Designing an antibody against the flagellar protein FliS

The target is FliS from Alphaproteobacteria: MSKLNQYKKSEISQKKEAAEPHEIIHELLSQLNKNLSDAIKNIDKGKIDDAKEKARKAESIAYALQNCLNMRDGGEIAENLNYLYRHIRFAAKNLLEKEKTELLTSAHFVSNEILEGWKGMNSSVA

The starting antibody Fv, with each chain numbered sequentially: VH: EVQLVESGGGLVQPGGSLRLSCAASGFTLGSYYMNWVRQAPGKGLEWVSWINGRGGSTYYADSVKGRFTISRDNAKNSLSLQMNSLRDEDTAVYYCARLGLSLISSGRYVWGQGTTVTVSS VL: DIQMTQSPSSVSASVGDRVTITCRASQGIDIFLAWYQQKPGKAPKFLIYAASKLHSGVPSRFSGSGSGTDFTLTISSLQPEDFATYYCLQQNPTSSTFGGGTKVEIK

Folding the sequences together gives this model.
């Protein structure tokens, strides 16, 4: 029953399901923020390998968020968010590839500001 | 038209306090991150502080942390910088500046004309 | 913090000259670098963002290039209104950093 409804929902309401991207994006942003926060905490504790694991997840989430934007092409907001996700991915890659940590605080801050801005738009999707 | 007008600068002795104000017109202040940037005489630009649109997040340069407090009153479309325990090195022209949500923002950075703070014995 | 080293500190040039200003970051900043122009007694004016994108209304004689650590602002044919000090800015929201500036003076 739920599986059939899932297939129908996927097939019939793919365009309508765009009306719920808000909750999916909110969850991804929450996970992005937490992984960046955890990476910073692990760095503070000297646990570089654990920090890299969190940064890898953060990079993957930011990549997914960028790809969601391409589906909504045509807006200044989408262009701005694309560059913010690029910054977050760059900061994560610095840790992963070069063990450089200087941009992680900025990336975490940016992720939090996107998340807070996204909450303000909430389910009403103004 | 978009404008930012700083005020509240002046001459103050070391250890003193000043409160800078920035009045915004032509846009809704609450939709933007706001910054203070300063420039000491004959020196380059130094970023001082910023505040997000709702005022819940603030950040300060290490040189002013603990002494300066940024705040905003979105109902009055105004930004403030409370400067305490002022030192000679705080002497500068202080600009308020609008920064968009994006690092690359197609929204411009908008600067005020600046207000001068002189800290002198 | 990421340090921005800007060179030269000054350049003497004539109207019509090609002027090149460089900025080096102490570590990679991808494309997140802006250029500003400032005339004496005036607030800074935004020129270029994302290393190479001209802000609306900026003359096409201004161009920017670079990524990573090395960035360049070029004025292809200097005009009288271009005599000013130019700053690069690393755009990190939590710790933005300006270069020391390059003063472009009339020869």

All structures and binding effects here are computed predictions, not measurements.

1. What does heavy-chain S31→N/S102→Y/I104→R do? Predicted affinity increases, and this candidate becomes the current lead. None of the old residues had a steady contact. Now Y102 rests against target N80 and L84, while R104 forms salt bridges with target E76 and E79, and light-chain K53 loses its bridge to E79. N31 stays uninvolved, so the added ring and positive charge are the likely contributors.

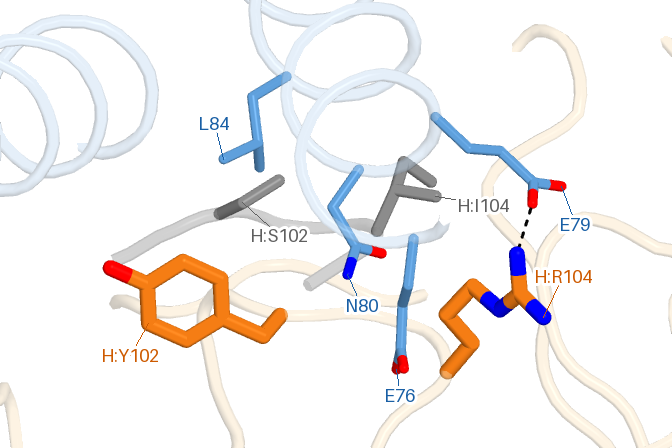
Heavy-chain I104→R/S102→Y near target E76, E79, N80 and L84, with the old binder laid onto the new pose, old side chains gray, new ones orange and target residues blue. These views use one predicted model apiece and draw its polar contacts as dashes; the discussion ignores those that don't recur across predictions.

2. How does heavy-chain Y33→P/L101→Y fare? It brings a large increase in predicted affinity and becomes the current lead. P33 keeps the old contact with target F109. L101 lay against target L84 and E113, whereas Y101 meets F109 and E113 and hydrogen-bonds to the latter. Tyrosine plausibly suits this pairing of an aromatic and an acid, though the proline may share the credit.

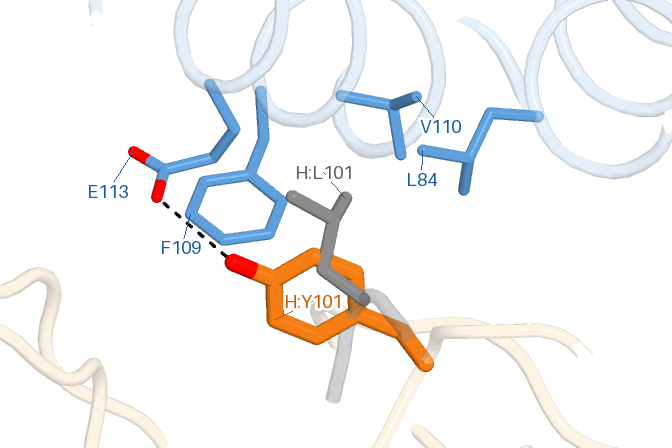
Heavy-chain L101→Y beside target L84, F109, V110 and E113.

3. What about heavy-chain Y101→P with light-chain N92→D/T94→I? Predicted affinity decreases. P101 gives up target F109 and E113 for Y83, and the pose shifts. D92 keeps the hydrogen bond to target S106, and I94 adds target T105 to the old contacts, which makes the proline the likeliest cause.

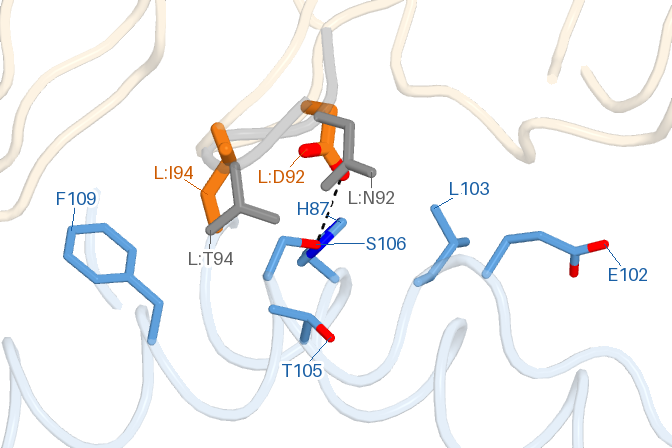
Light-chain N92→D/T94→I near target T105, S106 and F109.

4. What follows from heavy-chain Y102→S/L103→Y? Predicted affinity holds about level, so the current lead stays. S102 retains target N80 but loses L84. Y103 keeps target Y83 and the backbone hydrogen bond to N80, and also leans on E79 and N80. That may offset the losses, which include heavy-chain R104's bridge to target E76.

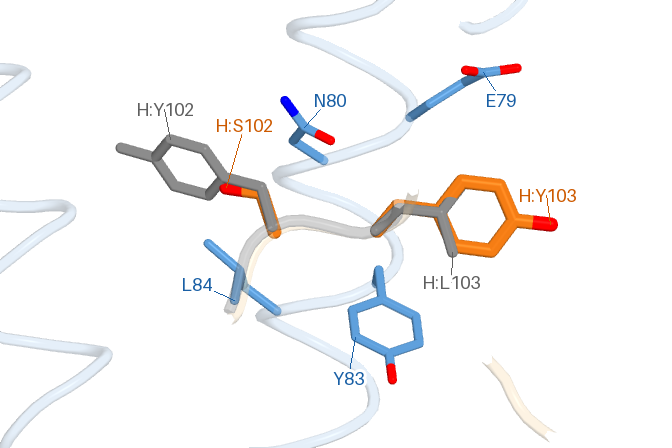
Heavy-chain Y102→S/L103→Y with target E79, N80, Y83 and L84.

5. Where does heavy-chain G30→S/R104→P take the design? Predicted affinity decreases sharply. Position 30 has no steady contact either way. P104 touches target N80 but cannot bridge to E76 and E79, and heavy-chain L103 loses its backbone hydrogen bond to N80. Both the missing charge and proline's constrained backbone may matter.

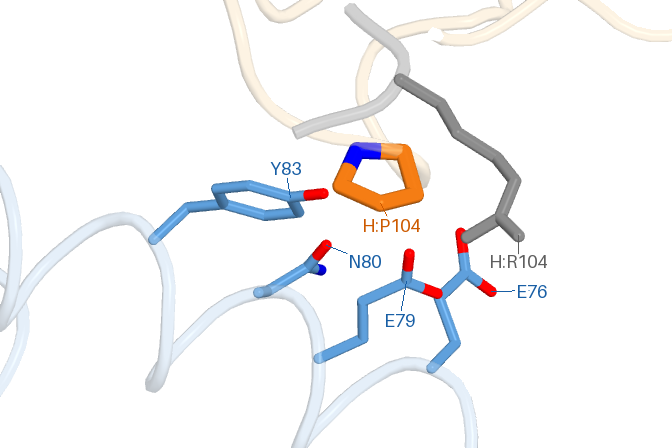
Heavy-chain R104→P near target E76, E79 and N80.

6. What happens with heavy-chain Y101→I/Y102→I and light-chain D30→L? There is a large decrease in predicted affinity. The candidate cannot be placed reliably, so no new contacts explain it. Chemically, these hydrocarbon side chains can supply neither Y101's hydrogen bond to target E113 nor D30's salt bridge to target R86.

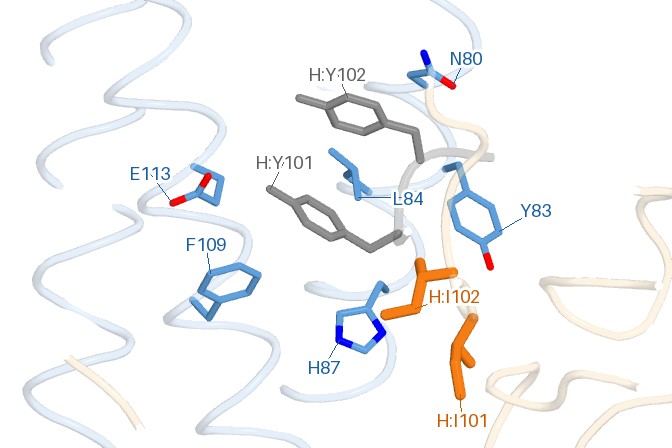
Heavy-chain Y101→I/Y102→I, laid onto the earlier pose, near target N80, L84, F109 and E113.

7. How about heavy-chain Y102→L with light-chain P93→W? Predicted affinity decreases steeply. L102 leaves target N80 and L84 and only grazes Y83. W93 keeps target F109 and V110 but trades S106 for L84. The pose shifts and heavy-chain Y101 loses its bond to target E113, perhaps because tryptophan needs more room than proline.

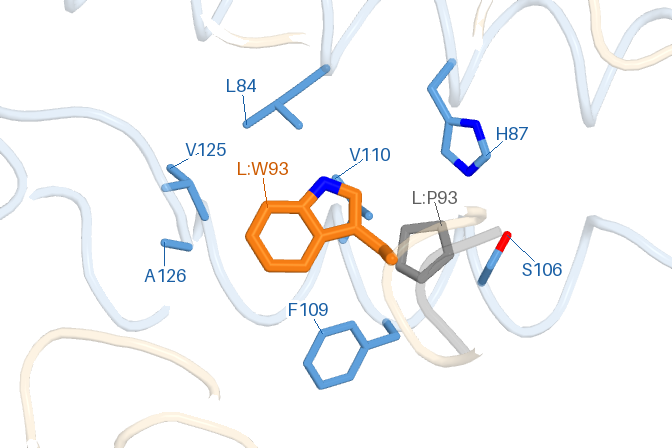
Light-chain P93→W among target L84, S106, F109 and V110.

8. What comes of heavy-chain Y101→L/Y102→R/L103→F? Predicted affinity is essentially unchanged, and the current lead stays. L101 loses target E113 but keeps F109 and adds V125. R102 keeps target N80, trades L84 for V125 and hydrogen-bonds to the backbone of A126. F103 preserves the leucine's contacts and adds target E79. These gains may compensate for losing E113.

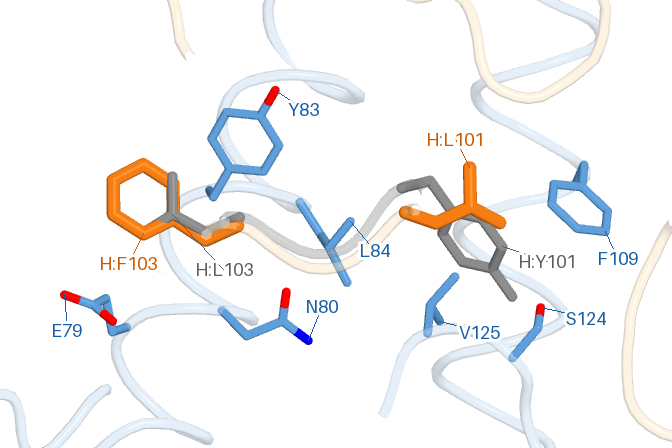
Heavy-chain Y101→L/L103→F with target E79, Y83, F109 and V125.

9. And heavy-chain Y102→R/L103→F/R104→G? Here predicted affinity decreases greatly. Glycine removes the salt bridges to target E76 and E79, and R102 only brushes target N80. In a shifted pose, F103 moves to a hydrophobic target patch including I77, L81, W118 and M121, which apparently cannot make up for the lost contacts.

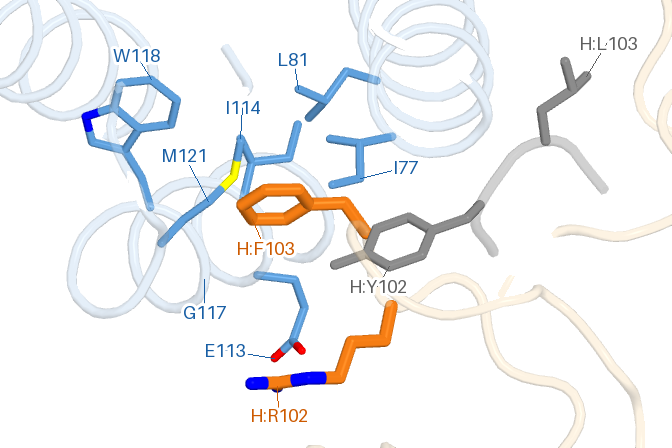
Heavy-chain Y102→R/L103→F near target I77, L81, W118 and M121, with the old binder laid onto the new pose.

10. What is the effect of heavy-chain S106→E with light-chain D30→I? A steep decrease in predicted affinity follows. In the current lead, the serine hydrogen-bonds to target Y83, and the aspartate pairs with target R86 and touches F90. Glutamate may fit poorly and isoleucine has no charge, but without a dependable pose these remain guesses.

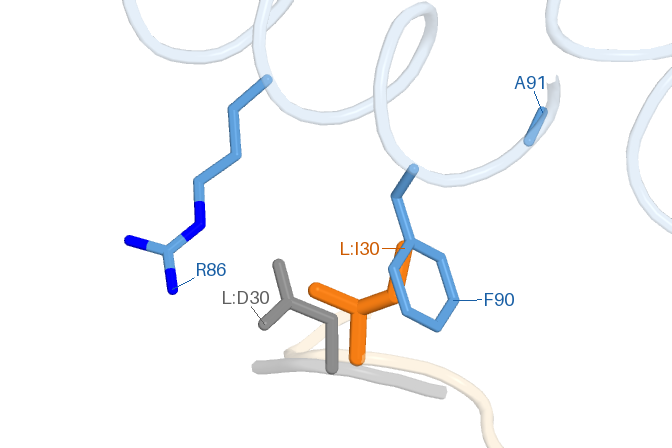
Light-chain D30→I, laid onto the earlier pose, beside target R86 and F90.

11. How does heavy-chain R54→K/Y101→N with light-chain G28→R turn out? Predicted affinity decreases markedly. Positions 54 and 28 have glancing contacts at most, before and after. N101 loses target F109 and E113, suggesting that asparagine, though able to hydrogen-bond, is too short to stand in for tyrosine.

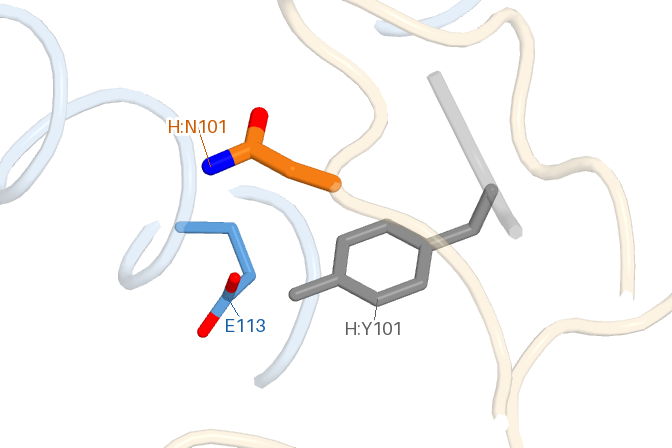
Heavy-chain Y101→N near target E113, with the old binder laid onto the new pose.

12. What does light-chain I31→W/N92→M bring? The result is a large decrease in predicted affinity. I31 sat against target R86, but W31 lies on Y83, L84 and H87, and M92 loses the hydrogen bond to target S106. The pose shifts, costing heavy-chain Y101 its bond to target E113. Added bulk, lost polarity or both could be responsible.

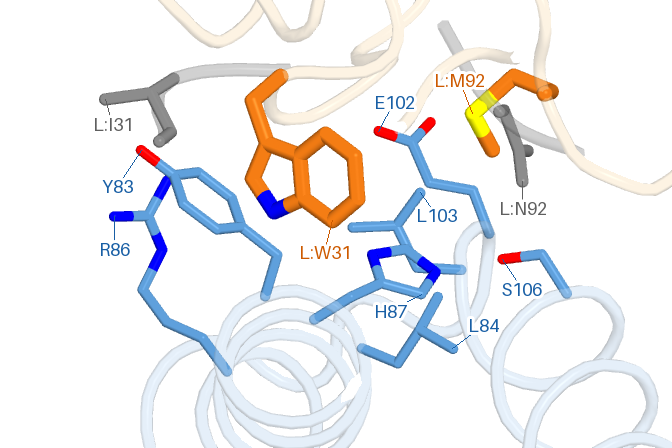
Light-chain I31→W/N92→M with target Y83, R86, H87 and S106.

13. What if heavy-chain Y101→N accompanies light-chain F32→H? Predicted affinity decreases strongly. No trustworthy pose emerges, leaving only the old contacts as a guide. F32 spanned target Y83, R86, H87 and F90, and Y101 covered target F109 and E113. Smaller, more polar side chains probably cover these surfaces less well.

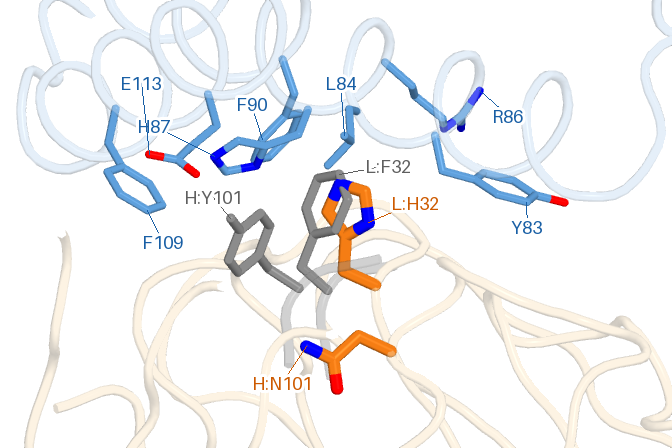
Light-chain F32→H and heavy-chain Y101→N near target Y83, H87, F109 and E113.

14. How does heavy-chain R104→G combine with light-chain N92→D? The pair sharply decreases predicted affinity. D92 still hydrogen-bonds to target S106, but G104 loses the salt bridges and merely skims target E76 and N80. Heavy-chain P33 and Y101 also lose target F109. The missing arginine is the likelier cause, though the aspartate may contribute.

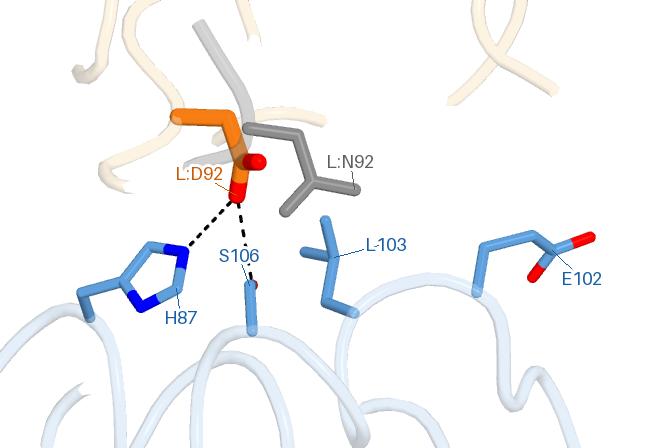
Light-chain N92→D beside target H87, E102, L103 and S106.

15. What results from heavy-chain Y102→R/L103→F with light-chain T94→I? Predicted affinity decreases by a wide margin. I94 adds target T105, but R102 hardly reaches target N80, and F103 leaves N80 and Y83 for the target patch around W118. Heavy-chain Y101 loses target F109 and its bond to E113. Candidate 8 tolerates the same heavy-chain pair, so its effect seems to depend on the accompanying changes.

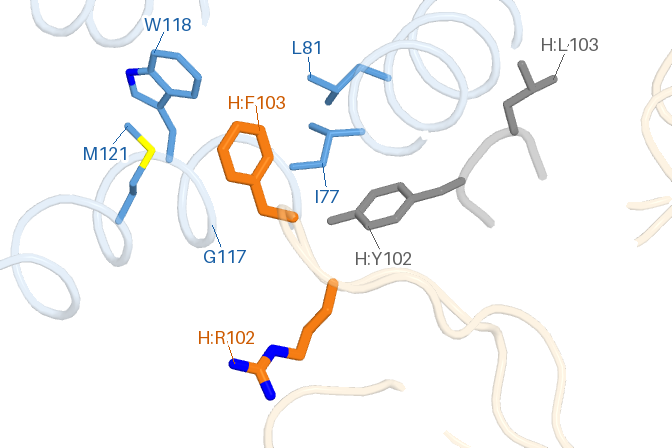
Heavy-chain Y102→R/L103→F near target L81, W118 and M121, with the old binder laid onto the new pose.

16. What about light-chain D30→Y/N92→V/P93→I? The decrease in predicted affinity is large. The pose is too uncertain to read new contacts. Tyrosine cannot reproduce the salt bridge to target R86, valine's side chain cannot hydrogen-bond to target S106, and isoleucine may disturb the fit against target F109 and V110.

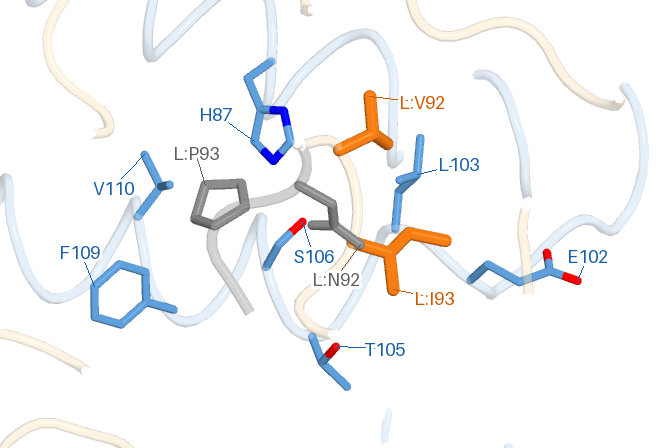
Light-chain N92→V/P93→I, laid onto the earlier pose, near target S106, F109 and V110.

The best design overall is candidate 2, which carries heavy-chain S31→N/Y33→P/L101→Y/S102→Y/I104→R and has a confidently modelled interface and far higher predicted affinity than the start: VH: EVQLVESGGGLVQPGGSLRLSCAASGFTLGNYPMNWVRQAPGKGLEWVSWINGRGGSTYYADSVKGRFTISRDNAKNSLSLQMNSLRDEDTAVYYCARLGYYLRSSGRYVWGQGTTVTVSS VL: DIQMTQSPSSVSASVGDRVTITCRASQGIDIFLAWYQQKPGKAPKFLIYAASKLHSGVPSRFSGSGSGTDFTLTISSLQPEDFATYYCLQQNPTSSTFGGGTKVEIK

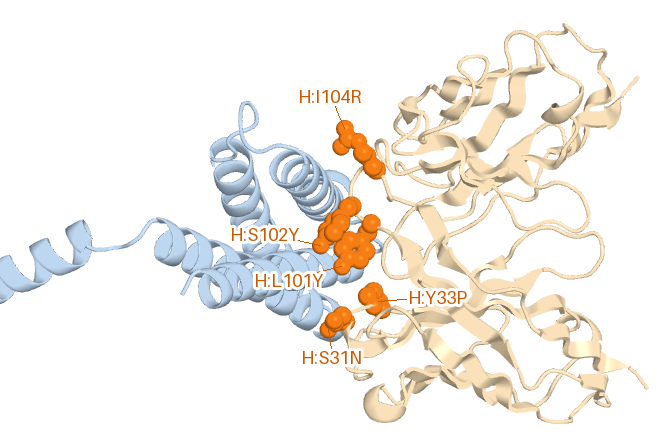
The whole final complex, with the target pale blue, the binder pale orange and side chains that differ from the start as orange spheres.

Against FliS, the predictions favor complementary charges alongside aromatic packing. On the heavy chain, that means a long, positive side chain at 104 for target E76 and E79, and tyrosine at 101 for target F109 and E113, with P33 and W50 also meeting F109. Leucine at 101 is tolerated in one combination that adds other contacts. Heavy-chain 102 and 103 accept some variation in candidates that keep the backbone bond from 103 to target N80, while the small, polar heavy-chain S106 bonds to target Y83.

On the light chain, the predictions favor acidic D30 opposite target R86, aromatic F32 across target Y83, H87 and F90, a hydrogen-bonding residue at 92 for target S106, and compact P93 against target F109 and V110. They disfavor removing the charge at heavy-chain 104 or light-chain 30, putting asparagine or proline at heavy-chain 101, and placing tryptophan at light-chain 31 or 93. Because every candidate combines changes, each of these preferences is an inference.